# A nanobody against a long-chain-fatty-acid–CoA ligase

The starting design is a nanobody that sets all three CDR loops against a long-chain-fatty-acid–CoA ligase from Pteriomorphia, or possibly one domain of that enzyme. All structures and binding effects here are computed, not measured, and may be mistaken.

Target: MLCTWKGENVSTTEVANIITTLPFIIDANVYGITVPGHDGRAGMASIILKDNEEMSVEKLNAIYNHLEQKLPKYARPIVLRFERKMRTTGTFKNQKGDLMKEGFDPNIVSDPMYYLSTEAKSYMPLDKESYHHMLQSKL

Starting nanobody: QVQLAESGGGLVQPGGSLRLSCSASGGDIYFYEMGWYRQAPGKQRELVASIGQGGGGRTNYADSVKGRFTISRDNVEKRVYLEMNNLKPEDTAVYYCNARGLTKSYWGQGTQVTVSS

Predicted starting complex, target first:
């Protein structure tokens, strides 16, 4: 499926396939999100780790380096969301439509999220403060 | 692979205070939602307080402890704390530390808190 992110065509299926070649990832949904105060869409990925894998700095760095090597900058998701498997009342998989609707607001999304930082050469924690900074960074 | 060990339980009079500590090893608790649960005899284990992953995580409290208990985390020392003030006999329970990851949860062995005159 082709999507337009900041004026560029992006295959969400191709991006998802590249993400899932990492040995600790079992599944990825790639979708466009609207950034409040900005035109167009940006890329976001919702990721499920393989059984018995947990998040670490090393994994975040590995994702960043992998995407830098395999994708042009405009096609790289600017936000990663990691879905929990151990929820007792929720599902392990979200439908793409629901993911797009939830966006990346940490007041709405309780799953851990990380934003793309070219300065840090990694994905960095997305919290209320960094979310606010992202919305204002182009002002 | 996170291993958790609770400490700081004991016997205290009503109105007293205790500070529970949870020591973690085998993993970086930064990436875990940390929590305190309790179980009184004959009752189901219940959430007391939780604090989200990261350095500035969101806190949640059971209604019965709001305003009296405070959860906090120290990611450098790999510790989680529960400050318990104005303790009541109803707070008597075994208190468990929990680390909730993306794929697994880990539990400590528990520490007994007894509130009695």

Numbering runs sequentially along each chain and follows no antibody scheme. In CDR1, Phe31 lies against target Met55, Ser56, Val57, Leu60 and Tyr114, flanked by binder Tyr30 and Tyr32. In CDR2, Gln53 hydrogen-bonds to target Arg84. In CDR3, Leu102 sits among target Leu49, Phe82, Arg84 and Pro112, while the backbone of binder residues 102 to 104 bonds to target Glu54. Each design modifies the parent sequence, meaning the best one so far.

## CDR1 and the contacts of CDR2 and CDR3

Phe31Val is less likely to bind, by the model. The phenyl ring spans the target patch from Met55 to Leu60 and Tyr114, whereas valine reaches only Met55. A salt bridge appears between binder Glu33 and target Arg84, but CDR3 loses hydrogen bonds to target Asn52 and Glu53. Valine is probably too short to cover this largely nonpolar surface.

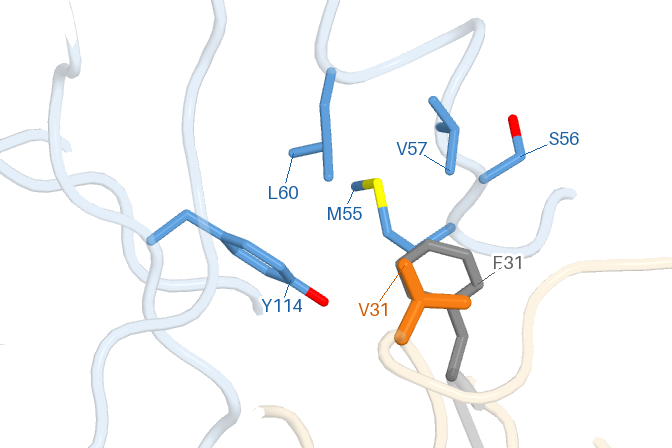
Phe31Val beside target Met55, Val57, Leu60 and Tyr114, with the old side chain gray, the new one orange and target residues blue. In every panel, a dashed line is a polar contact in that particular model; the text follows the consensus of the predictions, so the two can differ.

Phe31Asp + Tyr32Asn is strongly disfavored by the calculation, which cannot place the nanobody reliably. In the parent, Phe31 covers the Met55 patch and Tyr32 leans on target Glu54. Small polar groups would give up that coverage, and aspartate would bring negative charge near Glu54, though the two effects cannot be separated.

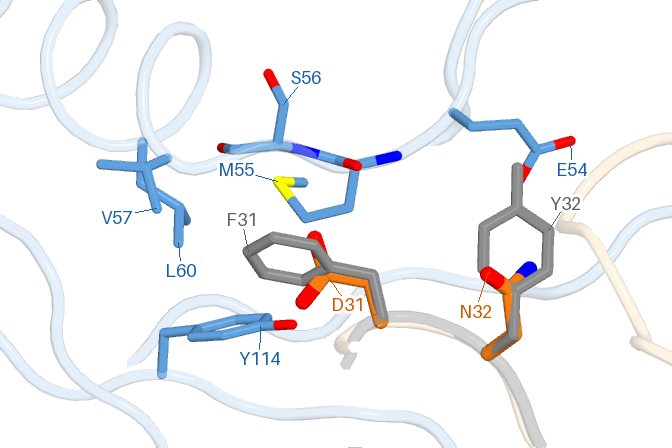
Phe31Asp + Tyr32Asn laid onto the parent pose, with target Glu54, Met55, Leu60 and Tyr114.

Arg58Lys + Gly101Ser is expected to be a much weaker binder, and its position on the target is uncertain. The parent's Arg58 hydrogen-bonds to the backbone of target Pro106, and Gly101 just grazes target Glu54 and Arg84. Lysine may miss that bond, or serine may crowd a tight stretch of CDR3.

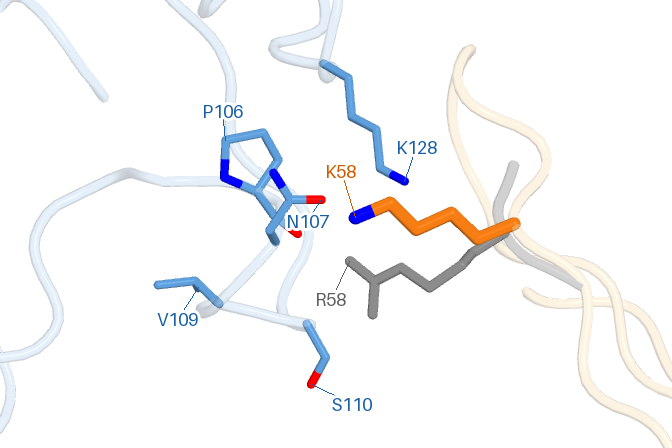
Arg58Lys laid onto the parent pose, near target Pro106, Asn107 and Ser110.

With Gln53Phe + Leu102Lys, the modelled interface deteriorates sharply and no dependable arrangement emerges. Phenylalanine cannot make the side-chain hydrogen bond from Gln53 to target Arg84. Lysine would put a positive charge among target Leu49, Phe82 and Pro112, close to Arg84. That burial looks costly, but it is not tested alone.

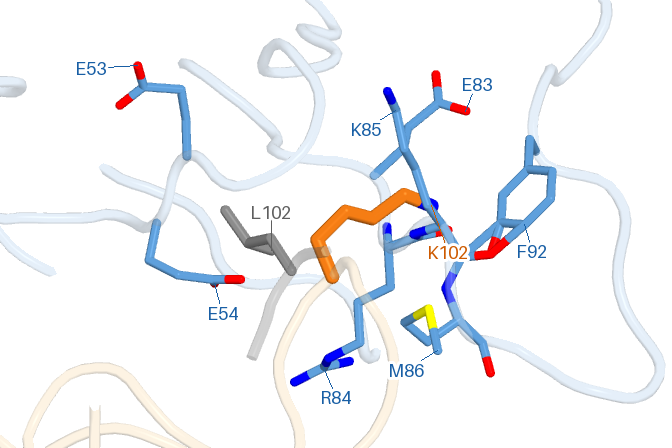
Leu102Lys laid onto the parent pose, with target Glu54, Arg84 and Lys85.

Phe31Lys alone is far less likely to bind, by the model, and yields no trustworthy complex. Lysine is long, but it trades a broad ring for a flexible chain with a charged tip. The target patch around Val57, Leu60 and Tyr114 apparently needs nonpolar bulk as well as reach.

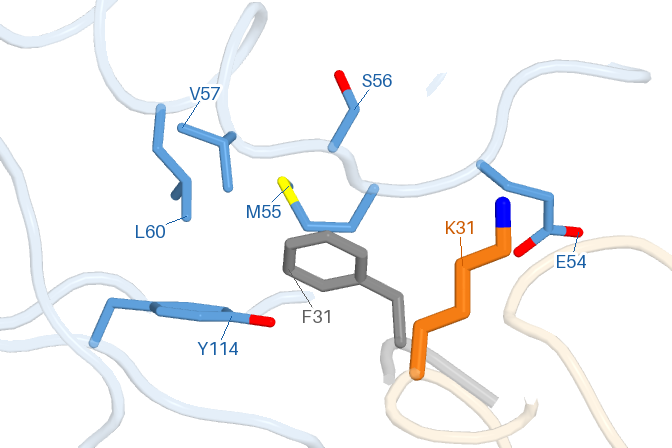
Phe31Lys with target Met55, Val57, Leu60 and Tyr114.

The calculation disfavors Arg58Ile + Leu102Phe. Ile58 exchanges the hydrogen bond to target Pro106 for contact with Pro106 and Asn107. Phe102 stays against target Leu49, Phe82 and Pro112 and adds Met55, but loses Arg84 and the backbone bond to Lys85. Neighboring CDR3 bonds to target Asn52 and Glu53 also go. The larger ring may displace the loop, although the loss of Arg58 could contribute too.

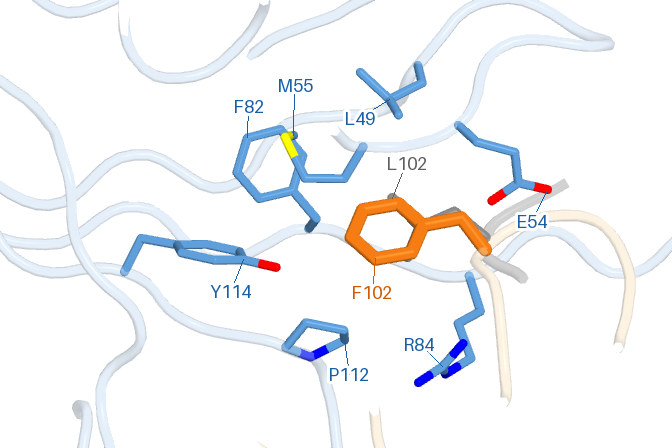
Leu102Phe among target Leu49, Met55, Phe82, Arg84 and Pro112.

Glu33Tyr + Lys104Arg is expected to be a far weaker binder, with no well-defined placement. In the parent, Glu33 lies at the edge of target Arg84, and Lys104 touches and hydrogen-bonds to target Asn52. Tyrosine removes a complementary charge and adds bulk, while arginine preserves the charge at 104. The first change seems more disruptive, though this pair cannot show it.

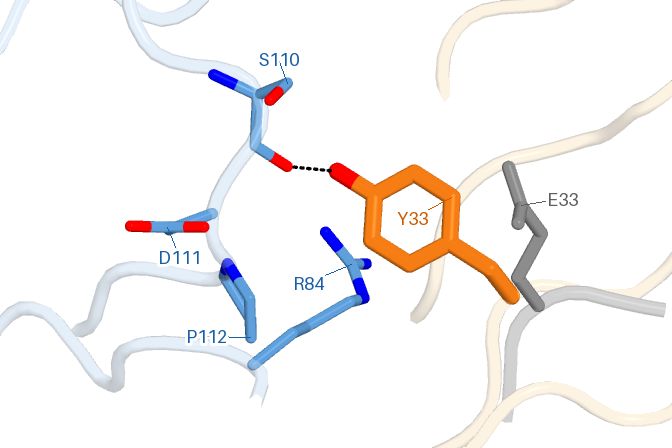
Glu33Tyr near target Arg84, Asp111 and Pro112.

Tyr30Gln improves the modelled interface. Tyrosine rests on target Pro125, whereas glutamine only brushes Pro125 and Val57. Elsewhere, binder Leu102 gains contact with target Met55. A slimmer residue at this edge may let the loops settle better, but the contacts offer no clear explanation. This design becomes the parent sequence.

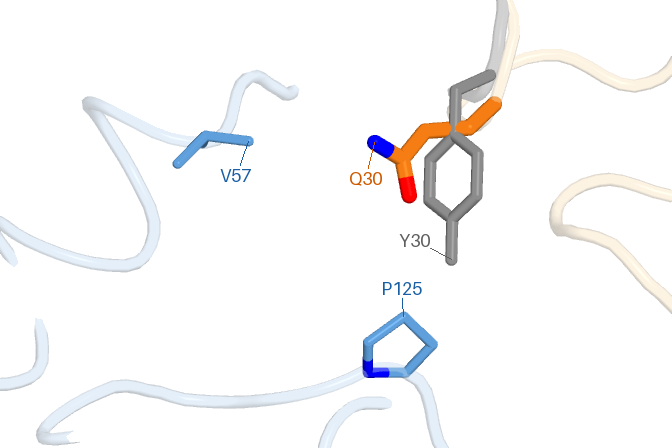
Tyr30Gln beside target Val57 and Pro125.

## Around target Glu54 and Met55

Phe31Tyr + Tyr106Ser is less likely to bind than the new parent, by the model. Tyr31 keeps the same target neighbors as phenylalanine. Ser106, however, makes no lasting contact, where Tyr106 both touches and hydrogen-bonds to target Glu54. The contact of binder Tyr32 with Glu54 and the bond from Lys104 to target Asn52 also disappear. Weaker support around Glu54 is a plausible cause, although a cost from the new hydroxyl at 31 remains possible.

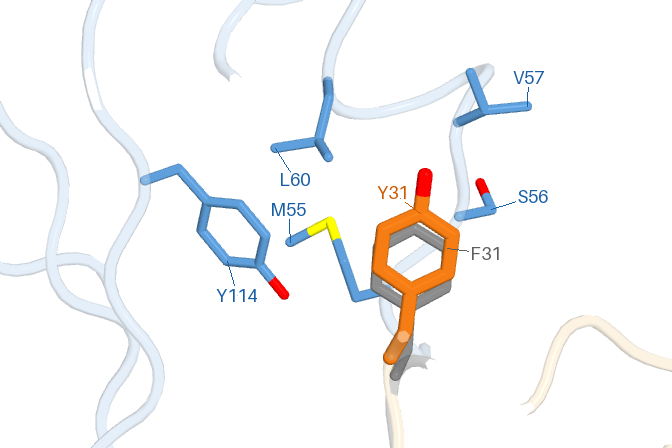
Phe31Tyr against target Met55, Val57, Leu60 and Tyr114.

The calculation strongly disfavors Gly101Thr + Thr103Ile and finds no convincing way to seat it. The parent's Thr103 hydrogen-bonds to target Glu54 and the backbone of Glu53, and isoleucine has no hydroxyl to offer either. Threonine at 101 adds a branched side chain where glycine slips past target Glu54 and Arg84. Either change could unsettle CDR3.

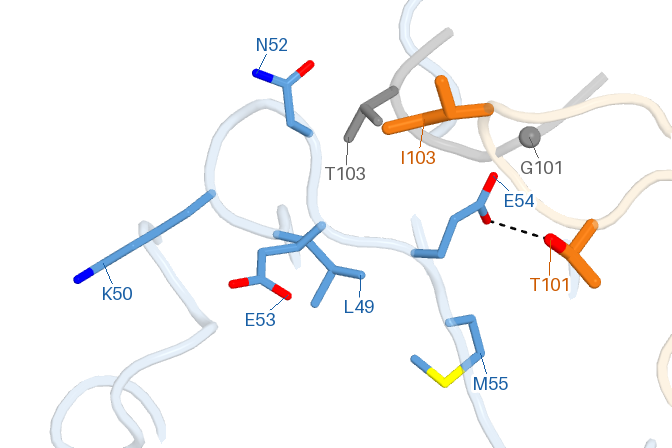
Gly101Thr + Thr103Ile with target Asn52, Glu53, Glu54 and Met55.

For Arg100Asn + Gly101Leu, the modelled interface deteriorates greatly and the nanobody shifts. Asn100 removes the like-charge encounter of Arg100 with target Arg84 and Arg87, but holds no contact of its own. Leu101 now occupies target Met55 and Ser56, which binder Phe31 leaves as it gains Met124 and Pro125. Leucine appears to compete with the ring for space. Every replacement of Gly101 accompanies a large predicted loss, though always alongside another substitution.

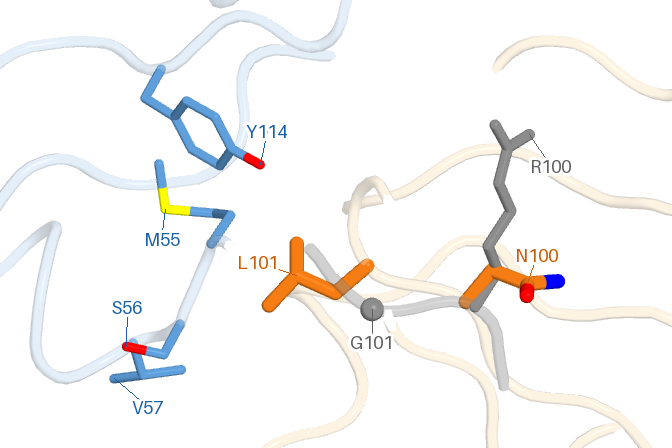
Arg100Asn + Gly101Leu, with the old binder laid onto the new pose, near target Met55, Ser56, Val57 and Tyr114.

Tyr32Phe is about as likely to bind as the parent, by the model. Either ring lies against target Glu54, so the hydroxyl seems dispensable. The bond from binder Lys104 to target Asn52 is lost with little apparent cost. The parent sequence keeps Tyr32.

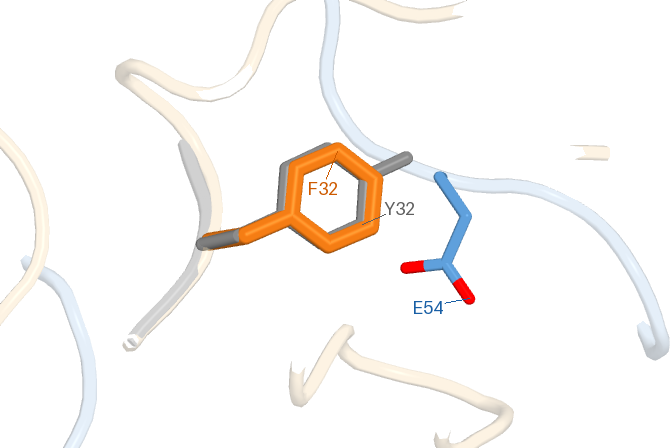
Tyr32Phe next to target Glu54.

Phe31Leu is expected to be a weaker binder. Leucine retains target Met55, Ser56 and Tyr114 but falls short of Val57 and Leu60. CDR2 gains bonds to target Met113 and Asp127 and loses the one to Arg84, while binder Tyr32 and Leu102 lose contact with Glu54 and Met55, respectively. As with valine, nonpolar character seems insufficient without the ring's breadth.

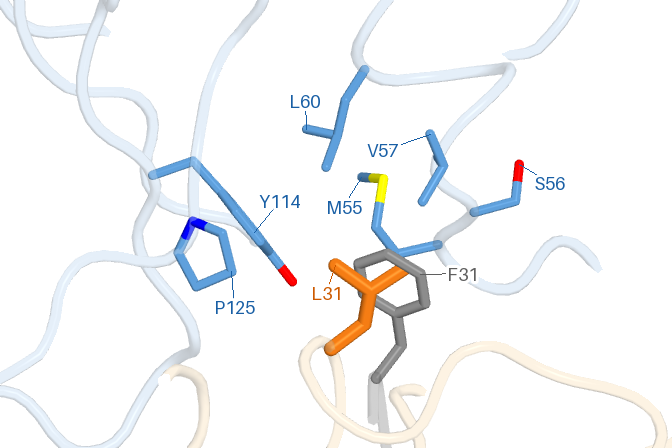
Phe31Leu with target Met55, Ser56, Val57, Leu60 and Tyr114.

## Around target Arg84 and the Asn52–Glu54 loop

Gln53Ile + Arg100Leu is favored by the calculation. Ile53 gives up the hydrogen bond to target Arg84 but extends its contact from Pro112 to Tyr114 and Pro125, all ring side chains that suit a hydrocarbon partner. Leu100 removes a positive charge near target Arg84 and Arg87, lies against both and Met86, and bonds to Arg84 through its backbone. Binder Gly55 gains a backbone bond to target Asp127, while CDR3 loses bonds to Asn52 and Glu53 and its contact with Met55. Better nonpolar contact and less repulsion could both contribute. The pair is carried into the parent sequence.

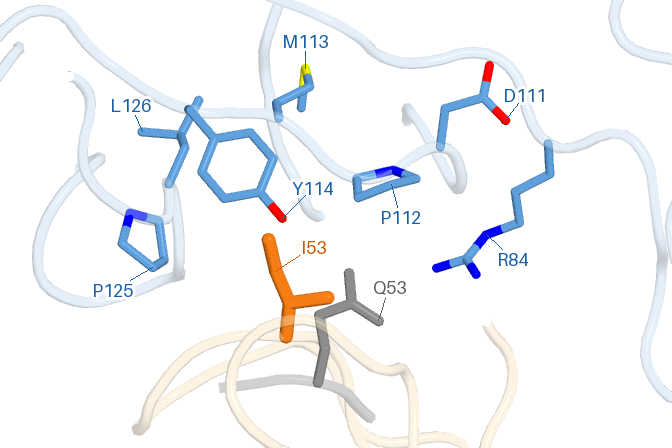
Gln53Ile with target Arg84, Pro112, Tyr114 and Pro125.

The modelled interface deteriorates with Tyr32Leu. In this parent, Tyr32 only skims target Glu54, and leucine does the same, so direct contacts explain little. Binder Gly101 does lose a backbone hydrogen bond to target Arg84. Since phenylalanine is tolerated in the earlier parent, a ring at 32 may help support CDR3.

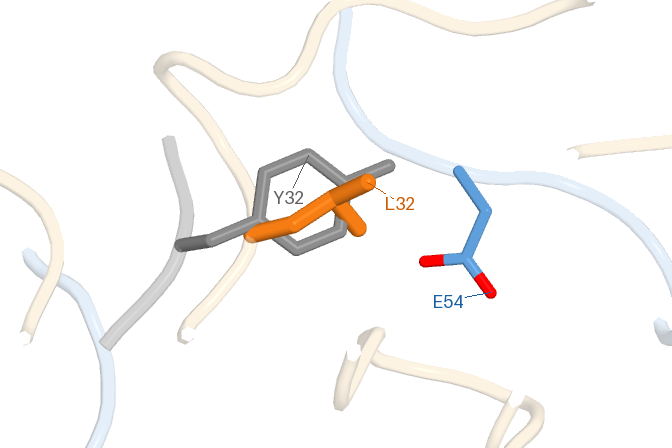
Tyr32Leu beside target Glu54.

Leu100Asp is much less likely to bind, by the model. Aspartate keeps the backbone bond to target Arg84 and adds a salt bridge, but gives up leucine's close fit against Arg84, Met86 and Arg87. The ion pair probably cannot repay that loss and the cost of stripping water from a carboxylate. An opposite charge is not necessarily the best partner for a basic surface.

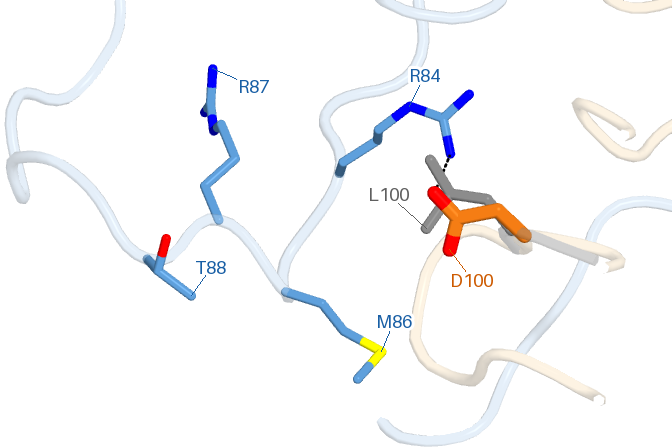
Leu100Asp near target Arg84, Met86 and Arg87.

Thr103Tyr + Lys104Arg is expected to be a stronger binder. Tyr103 loses threonine's side-chain bond to target Glu54 but keeps the backbone bond, spreads against Asp51, Asn52 and Lys85, and hydrogen-bonds to Asn52. Arg104 makes the same backbone bond to Glu54 as lysine. Binder Phe31 also gains target Pro125, and Leu102 regains Met55. The contacts point toward tyrosine, whose ring and hydroxyl suit this polar rim, but neither substitution is isolated. Both are kept.

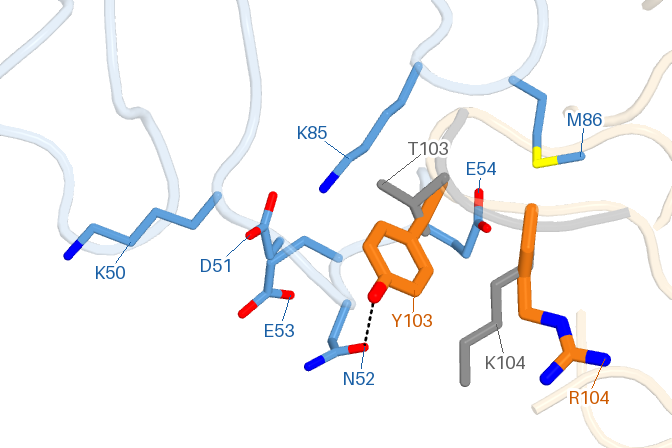
Thr103Tyr + Lys104Arg with target Asp51, Asn52, Glu54 and Lys85.

## The resulting complex

The best design overall carries Tyr30Gln + Gln53Ile + Arg100Leu + Thr103Tyr + Lys104Arg. It is expected to be a much stronger binder than the starting design, and its interface is predicted with confidence.

Final nanobody: QVQLAESGGGLVQPGGSLRLSCSASGGDIQFYEMGWYRQAPGKQRELVASIGIGGGGRTNYADSVKGRFTISRDNVEKRVYLEMNNLKPEDTAVYYCNALGLYRSYWGQGTQVTVSS

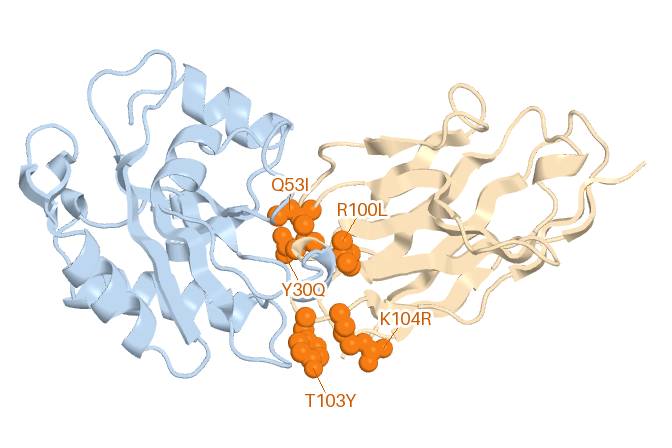
The whole final complex, with the target pale blue, the binder pale orange and side chains that differ from the start as orange spheres.

## What the target asks of a binder

The predictions favor a nonpolar core. Binder position 31 needs a broad ring, with phenylalanine the best tried, across target Met55, Val57, Leu60 and Tyr114. Leu102 fits among target Leu49, Met55, Phe82 and Pro112 while its backbone bonds to Glu54 and Lys85. Isoleucine at 53, facing target Pro112, Tyr114 and Pro125, and leucine at 100, against Arg84, are favored as a pair.

Around that core, the preferred design holds target Glu54 with the CDR3 backbone and Tyr106, reaches Asn52 with Tyr103, and pairs Glu33 with Arg84. Binder position 32 favors an aromatic ring, while position 30 does better with glutamine than tyrosine.

The calculations argue against small or charged residues at 31, leucine at 32 and aspartate at 100. On the less certain evidence of paired substitutions, they also discourage lysine or phenylalanine at 102, replacing Glu33, Arg58 or Tyr106, and adding any of the tested side chains at Gly101.